The starting design is a 69-residue minibinder that rests its first and third helices against myoglobin from Alligator mississippiensis.

Target sequence: MELSDQEWKHVLDIWTKVESKLPEHGHEVIIRLLQEHPETQERFEKFKHMKTADEMKSSEKMKQHGNTVFTALGNILKQKGNHAEVLKPLAKSHALEHKIPVKYLEFISEIIVKVIAEKYPADFGADSQAAMRKALELFRNDMASKYKEFGYQG

Starting binder sequence: QANPVLILFFGSGDAEELARRAIRELEQGSEHPYARIFQARVLLQAGDLSEETRREARRAIAEAERRMQ

Structure prediction before any mutation:
Amino acid sequence: MELSDQEWKHVLDIWTKVESKLPEHGHEVIIRLLQEHPETQERFEKFKHMKTADEMKSSEKMKQHGNTVFTALGNILKQKGNHAEVLKPLAKSHALEHKIPVKYLEFISEIIVKVIAEKYPADFGADSQAAMRKALELFRNDMASKYKEFGYQG
Amino acid sequence: QANPVLILFFGSGDAEELARRAIRELEQGSEHPYARIFQARVLLQAGDLSEETRREARRAIAEAERRMQ
């Protein structure tokens, strides 16, 4: 699977908009993930104790984590698919230490697209959404491939 | 196991601890220098490191990049 130059342009153009409020968007994506897929919460050691949306919205640690996640994701996307050396140790940790199923990566990918579409409806039309879904699928496929190399069936 | 790495979407370590681990691995000659530089740069960009750790991360990255030349 590969993205065209135009597809990468769509992805990176919308990401520039996302970068104007990176911590806030990352924070919202994590909150939405926990709301829509509560089973994922057990994989967040530092957030397992939180019970309410108000706790999550007021959590500076969760906002910090969202910012870290989106900072890392942005750097991966800017490599335009040339990310193998970065993904290998990331996949090793996700598979062997944290046991993060590929399904959970699918969940967060869908939520990322959904949140960006809600925040930037004028700038994130159908072609841009399709391109972003394809970029996130490329990331997930490469993570899943590395999972197999480390003996984790995801 | 010497290797907690940056947890992209589902992580448990704090930024300071993750950065210090990446720094140690870069200083010791990591098997995955590109990934450790990436991890350290992400944590620097995310902005939640002490000034001491930021200085150490920048130094470790610069030294690792020189060794890769």
């Amino acid at each position: 699977m590969e993205l065209s130059d135009q597809e990468w342009k769509h992805v990176l153009d919308i990401w520039t908009k996302v970068e104007s409020k990176l911590p806030e968007h990352g924070h919202e994506v994590i909150i939405r993930l926990l709301q829509e897929h509560p089973e994922t919460q057990e994989r967040f050691e530092k957030f397992k104790h939180m019970k309410t949306a108000d706790e999550m919205k007021s959590s500076e640690k969760m906002k910090q984590h969202g910012n870290t996640v989106f900072t890392a994701l942005g750097n991966i996307l800017k490599q335009k698919g040339n990310h193998a050396e970065v993904l290998k140790p990331l996949a090793k940790s996700h598979a062997l230490e944290h046991k993060i199923p590929v399904k959970y990566l699918e969940f967060i990918s869908e939520i990322i697209v959904k949140v960006i579409a809600e925040k930037y409806p004028a700038d994130f039309g159908a072609d841009s959404q399709a391109a972003m879904r394809k970029a996130l699928e490329l990331f997930r496929n490469d993570m899943a491939s590395k999972y197999k190399e480390f003996g984790y069936q995801g | 196991q010497a290797n907690p790495v940056l947890i992209l979407f589902f992580g448990s370590g704090d930024a300071e601890e993750l950065a210090r681990r990446a720094i140690r691995e870069l200083e010791q000659g990591s098997e995955h220098p590109y990934a450790r530089i990436f991890q350290a740069r992400v944590l620097l960009q995310a902005g939640d490191l002490s000034e001491e750790t930021r200085r150490e991360a920048r130094r470790a990255i610069a030294e690792a990049e020189r060794r890769m030349q």

On the binder's first helix, L8 lies against target V69, L90 and F139. Binder F9 meets target V69, L105, I108 and F139, and its backbone hydrogen-bonds to target H65. Binder F10 sits among target L33, T40, R43, F44, I100 and Y104. Flanking this hydrophobic run, binder I7 touches target H98 and binder S12 touches target E45.

Along the third helix, binder Y34 and A35 meet target E85 and P89, respectively, and binder F38 covers target A72, N75, I76 and V86. Binder V42, Q45, A46 and the loop residue D48 follow the target helix from N75 back to Q64.

All structures and binding changes here come from computer predictions of the interface, not from measurements.

## Design 1: F10Y

Swapping binder F10 for tyrosine is predicted to weaken binding. The original ring sits in a largely nonpolar site that includes target L33, F44 and I100, and the variant has no reliable placement. Tyrosine keeps the ring but adds a hydroxyl, which may be costly to bury without a hydrogen-bond partner.

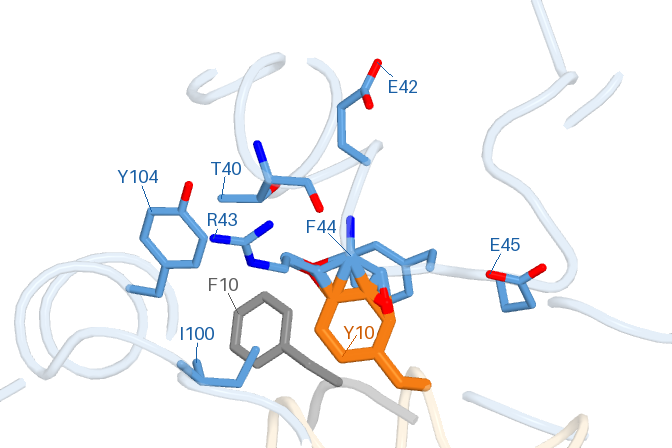
Binder F10Y, with the old side chain in gray, the new one in orange, and target residues including T40, R43, F44, I100 and Y104 in blue. In every panel, a dashed line is a polar contact in that particular model; some don't hold up in repeat predictions, and the text doesn't count them.

## Design 2: N3E

The binder swap N3E leaves predicted binding about the same. In the loop before the first helix, N3 only grazes target K92 and E97, and glutamate keeps just the faint contact with E97. Elsewhere, binder P4 gains contact with target E97, while binder A46 loses target T68. The added charge brings no evident benefit and is not kept.

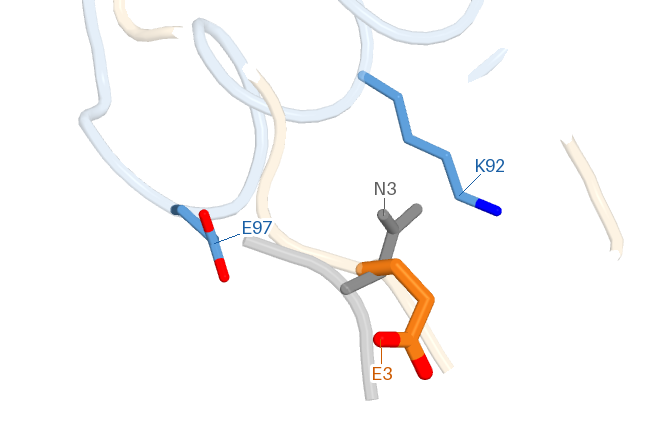
Binder N3E beside target K92 and E97.

## Design 3: A46G

Glycine in place of binder A46 is predicted to destabilize the complex greatly. Near the end of the third helix, alanine rests on target T68 and makes a backbone hydrogen bond to target N67. The variant's position is uncertain. Glycine removes the methyl group and favors helices less, so lost packing and a looser helix are both plausible causes.

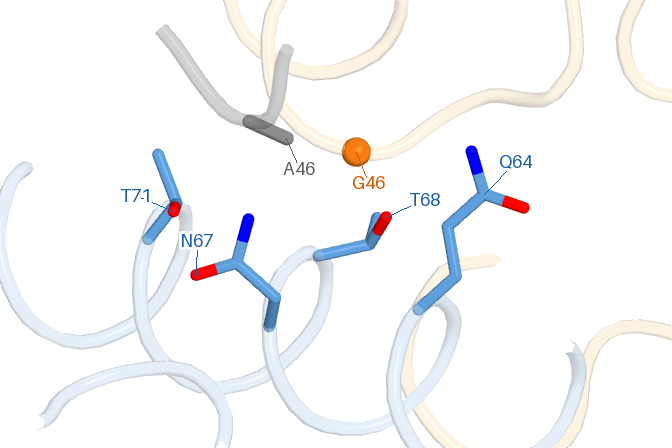
Binder A46G with target Q64, N67, T68 and T71.

## Design 4: P4I

With P4I in the binder, the predicted stability of the complex is essentially unchanged. The proline at the start of the first helix has no lasting contact with the target, and isoleucine only brushes target L90. So light a touch probably buries too little surface to matter, and proline stays.

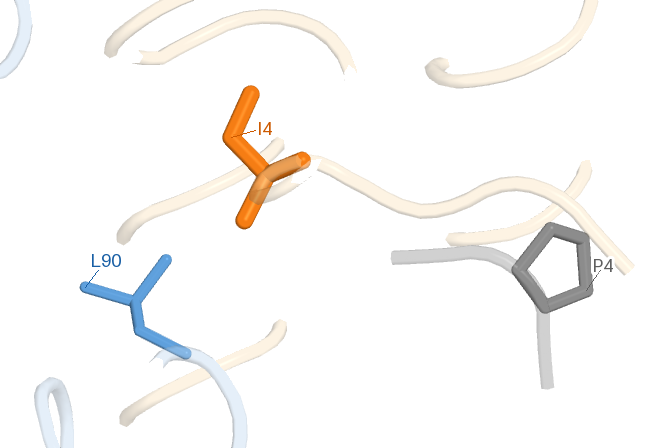
Binder P4I near target L90, with the old binder laid onto the new pose.

## Design 5: F10K

Lysine at binder position 10 is predicted to weaken binding sharply, more than tyrosine does. Phenylalanine fits against target L33, F44, I100 and their neighbors, whereas the lysine variant cannot be placed with confidence. A likely reason is that the swap both removes the ring and brings a charge into a hydrophobic site, close to the like charge of target R43.

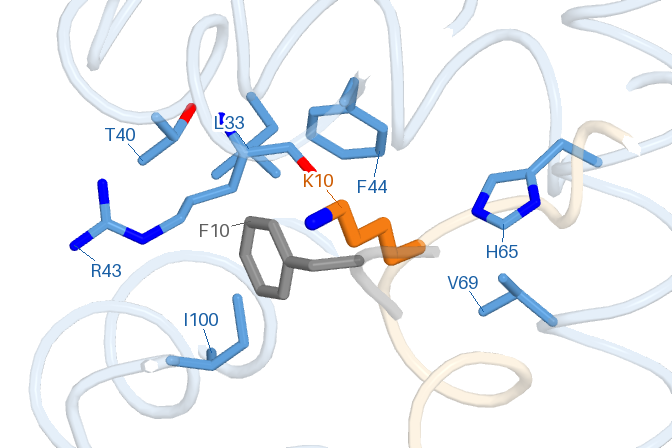
Binder F10K laid onto the earlier design's pose, among target residues including L33, R43, F44, H65 and I100.

## Design 6: F9S

The binder swap F9S is predicted to destabilize the complex severely. F9 lies against target V69, L105, I108 and F139, an entirely hydrophobic group. No dependable arrangement emerges for the variant. Serine could in principle keep the backbone hydrogen bond to target H65, but it seems too small and polar to replace the ring's packing.

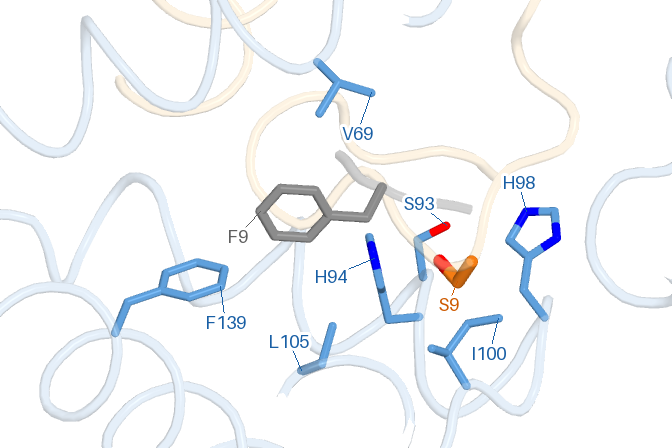
Binder F9S laid onto the earlier design's pose, with target residues including V69, H94, L105 and F139.

## Design 7: F38V

Replacing binder F38 with valine is predicted to weaken binding greatly. From the third helix, the ring spans target A72, N75, I76 and V86; the contacts valine would make are uncertain. Hydrophobicity alone appears insufficient here. Valine has a shorter reach, and its branching next to the backbone is also less suited to a helix.

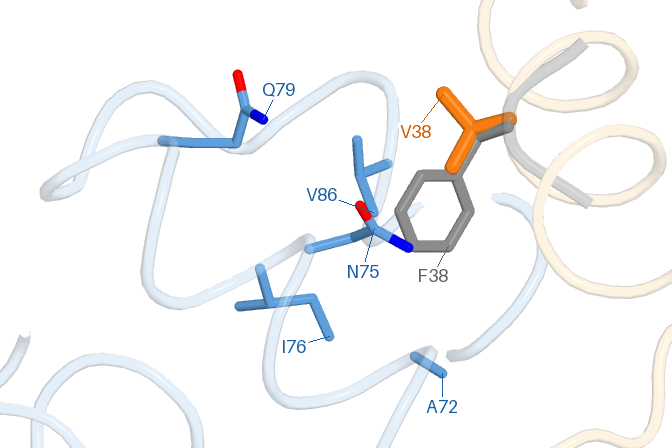
Binder F38V facing target A72, N75, I76, Q79 and V86.

## Design 8: F10S

Serine at binder position 10 is predicted to destabilize the complex, though less than lysine does. It removes the ring that meets target F44, I100 and Y104, and leaves the binder's placement in doubt. Tyrosine, lysine and serine differ widely in size but are all more polar than phenylalanine, which suggests that this site prefers a fully nonpolar occupant.

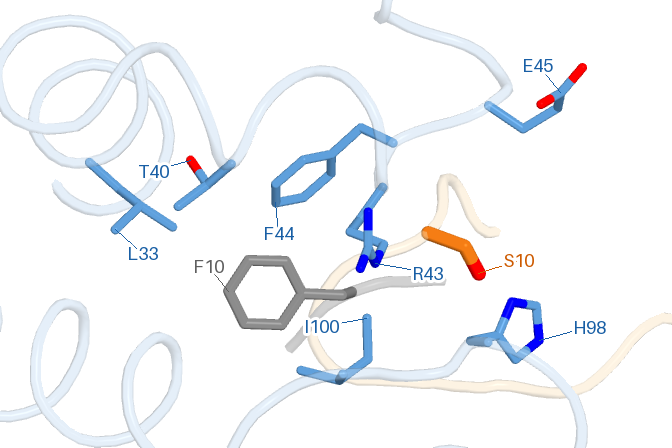
Binder F10S among target residues including L33, T40, R43, F44 and I100.

## Design 9: A35P

Predicted binding holds roughly level when binder A35 becomes proline. Both side chains rest on target P89, although the binder shifts and its A46 loses contact with target T68. Proline may be tolerated because this position is near the start of the third helix, where its missing backbone NH matters least. The swap is not carried forward.

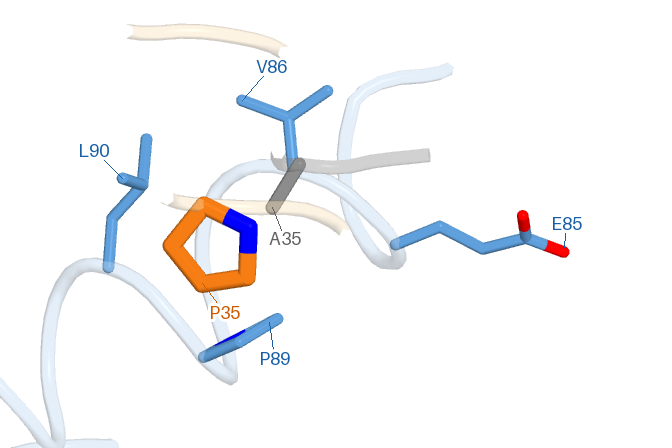
Binder A35P beside target E85, V86, P89 and L90.

## Design 10: S12Y

The binder swap S12Y makes no appreciable difference to predicted binding. Serine, in the loop after the first helix, lies against target E45, while tyrosine only skims target E45 and H98. The larger ring apparently finds no pocket at this edge of the interface, and serine is retained.

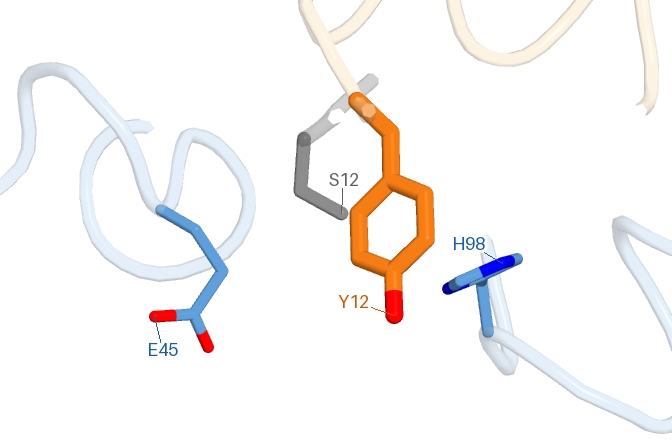
Binder S12Y near target E45 and H98.

## Design 11: A46N

Asparagine at binder position 46 is predicted to weaken binding by a wide margin. Alanine lies close enough to the target helix to touch T68 and hydrogen-bond through its backbone to N67. The variant has no well-defined fit. Although asparagine offers hydrogen-bonding groups to these polar neighbors, there may be too little room to use them.

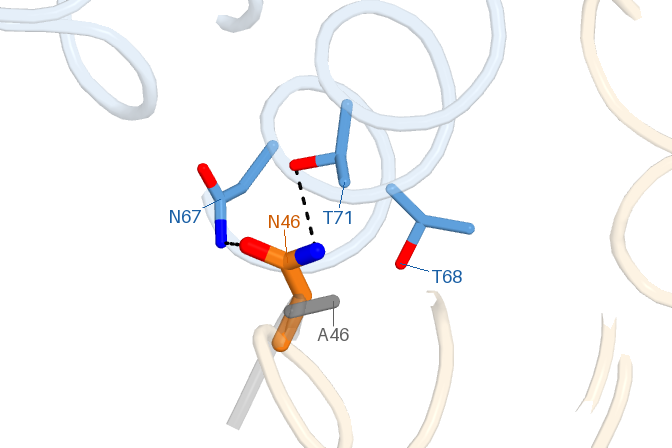
Binder A46N against target N67, T68 and T71.

## Design 12: N3R

With arginine replacing binder N3, the complex is predicted to be about as stable as before. The faint contact with target E97 persists, the one with target K92 disappears, and binder F9 picks up target H94. Neither a positive nor a negative charge changes the outcome, consistent with a peripheral position in this arrangement. N3 stays.

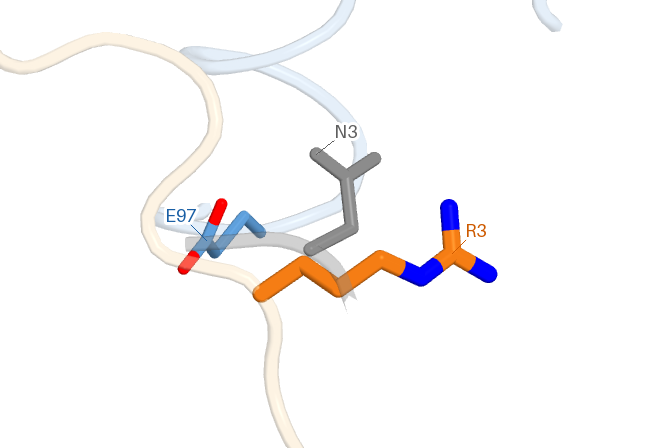
Binder N3R near target E97, with the old binder laid onto the new pose.

## Design 13: A46R

The binder swap A46R is predicted to destabilize the complex greatly. A long, charged side chain replaces the alanine beside target N67 and T68, and no trustworthy placement results. As with asparagine, crowding between the binder and target helices is a reasonable inference.

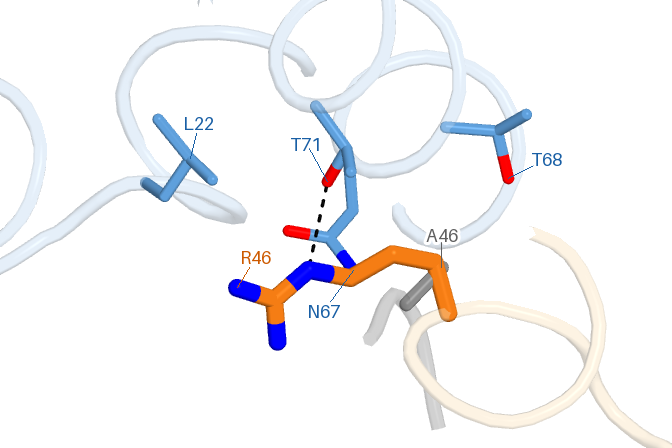
Binder A46R with target L22, N67, T68 and T71.

## Design 14: F38S

Changing binder F38 to serine is predicted to weaken binding severely. The ring that covers target A72, N75, I76 and V86 is gone, and the new contacts are unresolved. Since nonpolar valine and polar serine both fare so poorly, the loss of a broad packing surface is the likeliest shared cause.

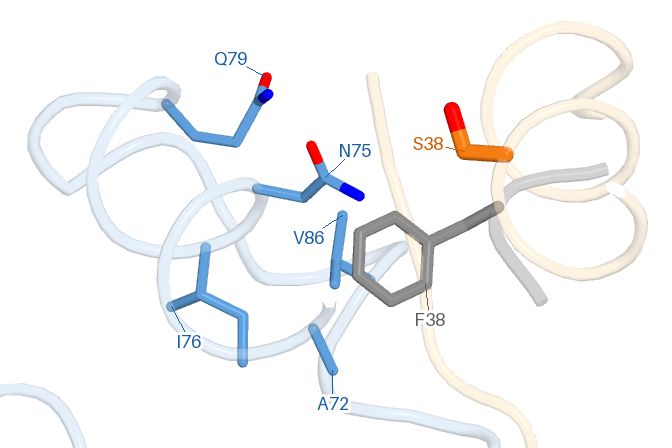
Binder F38S facing target A72, N75, I76, Q79 and V86.

## Design 15: A46M

Methionine at binder position 46 is predicted to destabilize the complex strongly. Alanine's close fit against target N67 and T68 gives way to an uncertain arrangement. Larger side chains are thus disfavored whether polar, charged or hydrophobic, and so is glycine. The position appears to need something both small and helix-forming. The starting design remains the best design so far.

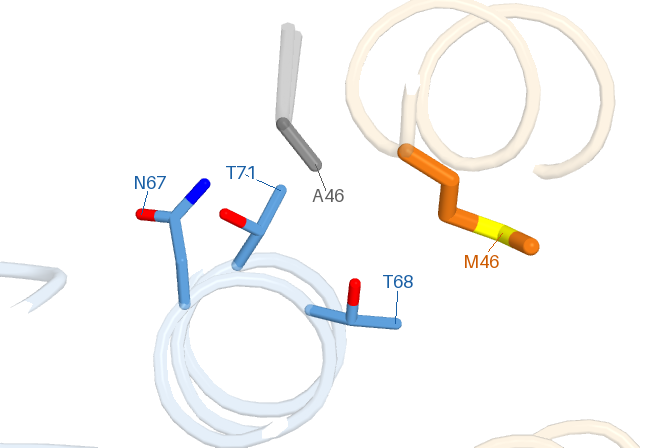
Binder A46M against target N67, T68 and T71.

## Design 16: I7E

The binder swap I7E is predicted to strengthen binding greatly. Isoleucine on the first helix leans on target H98, whereas glutamate makes no persistent contact with the target. The binder shifts, bringing its V5 against target F139 and its L6 against target M143. In exchange, binder F9 loses target I108, and binder F10 loses target L33 and R43.

Glutamate's own contacts do not explain the gain. One possibility is that its preference for water favors a seating of the helix that presents binder V5 and L6 to the target's hydrophobic surface. This becomes the best design so far, and E7 is carried forward.

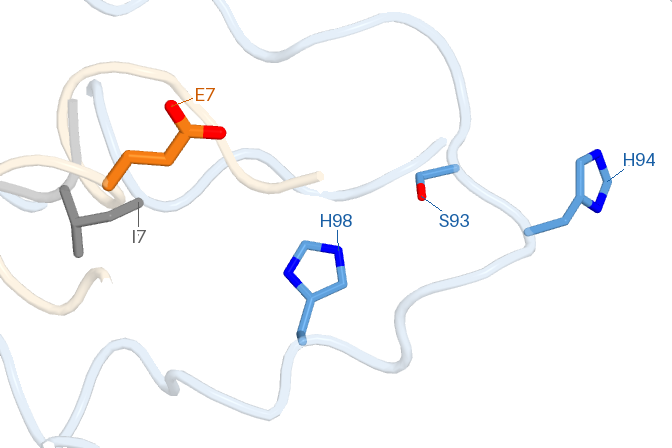
Binder I7E near target S93, H94 and H98.

## Design 17: A46G

On the binder carrying E7, A46G is predicted to weaken binding sharply. In the shifted arrangement, alanine rests against target N67 and T71. Glycine makes a backbone hydrogen bond to target N67 but loses that packing. The penalty appears in both backgrounds, supporting the idea that alanine's methyl group matters through contact, helix stability or both. A46 is retained.

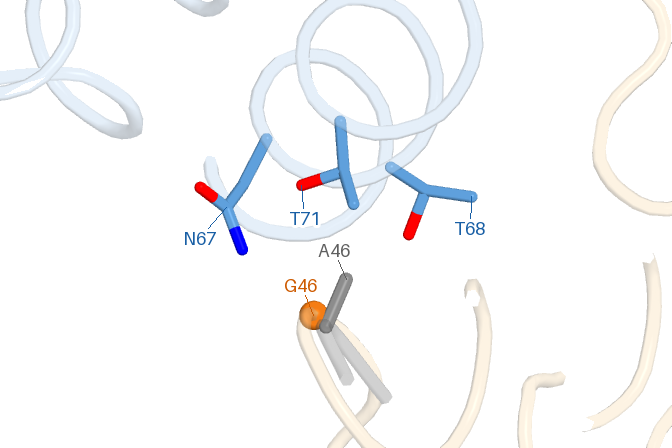
Binder A46G beside target N67, T68 and T71.

## Design 18: L8F

Phenylalanine in place of binder L8 is predicted to destabilize the complex greatly. In the best design so far, this first-helix leucine lies against target T68, rather than its starting partners. The variant cannot be positioned reliably, so the cause is unclear, though a wider, rigid ring may not fit where leucine does. Leucine stays.

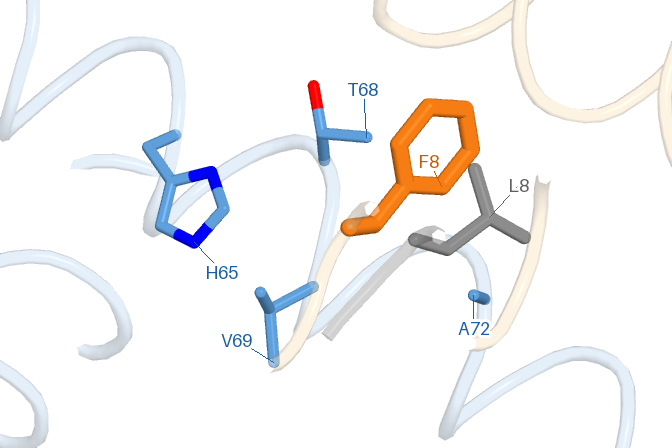
Binder L8F with target H65, T68, V69 and A72.

## Design 19: H32N

Swapping binder H32 for asparagine is predicted to strengthen binding. In the loop before the third helix, histidine rests on target L90. Asparagine keeps that contact and adds hydrogen bonds to the backbone of target E85 and K88, while neighboring binder E31 gains a hydrogen bond to the backbone of target A91. The compact amide seems well suited to the exposed backbone where this target helix turns into a loop. The swap is kept.

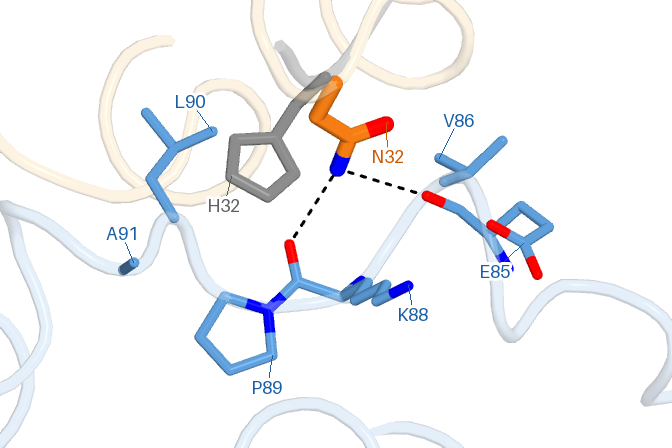
Binder H32N beside target E85, V86, K88, P89, L90 and A91.

## The final design and what the target favors

The best design overall combines I7E and H32N, which together are predicted to strengthen binding greatly relative to the start. Its interface is modelled with confidence.

Final binder sequence: QANPVLELFFGSGDAEELARRAIRELEQGSENPYARIFQARVLLQAGDLSEETRREARRAIAEAERRMQ

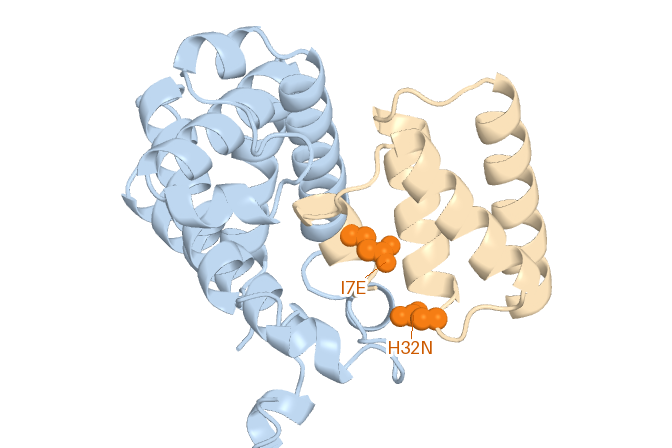
The whole final complex, with the target in pale blue, the binder in pale orange, and the side chains changed by I7E and H32N as orange spheres.

The predictions favor a first helix with a broad hydrophobic face. In the final design, binder F9 meets target V69 and F139 and keeps its backbone hydrogen bond to target H65, while binder F10 meets target F44, I100 and L105. Binder V5 and L6 extend this face toward target L87 and M143, although neither is varied here. Glutamate is preferred to isoleucine at binder position 7, apparently through an indirect effect, and with it in place leucine is preferred to phenylalanine at position 8.

On the third helix, the predictions favor a large nonpolar ring at binder position 38, over target A72, N75, I76 and V86, and alanine at binder position 46. Between them, binder V42 lies against target T71 and A72, and binder Q45 hydrogen-bonds to target N75; both are untested by swaps. At binder position 32, the favored side chain is a short amide that can hydrogen-bond to the target backbone.

Swaps at binder positions 3, 4, 12 and 35 make little predicted difference in the starting arrangement, though they are not retested after I7E shifts it. The changes the predictions argue against are polar or charged replacements for binder F9 and F10, smaller side chains at F38, a bulky ring at L8, and either enlarging or removing the methyl group of A46.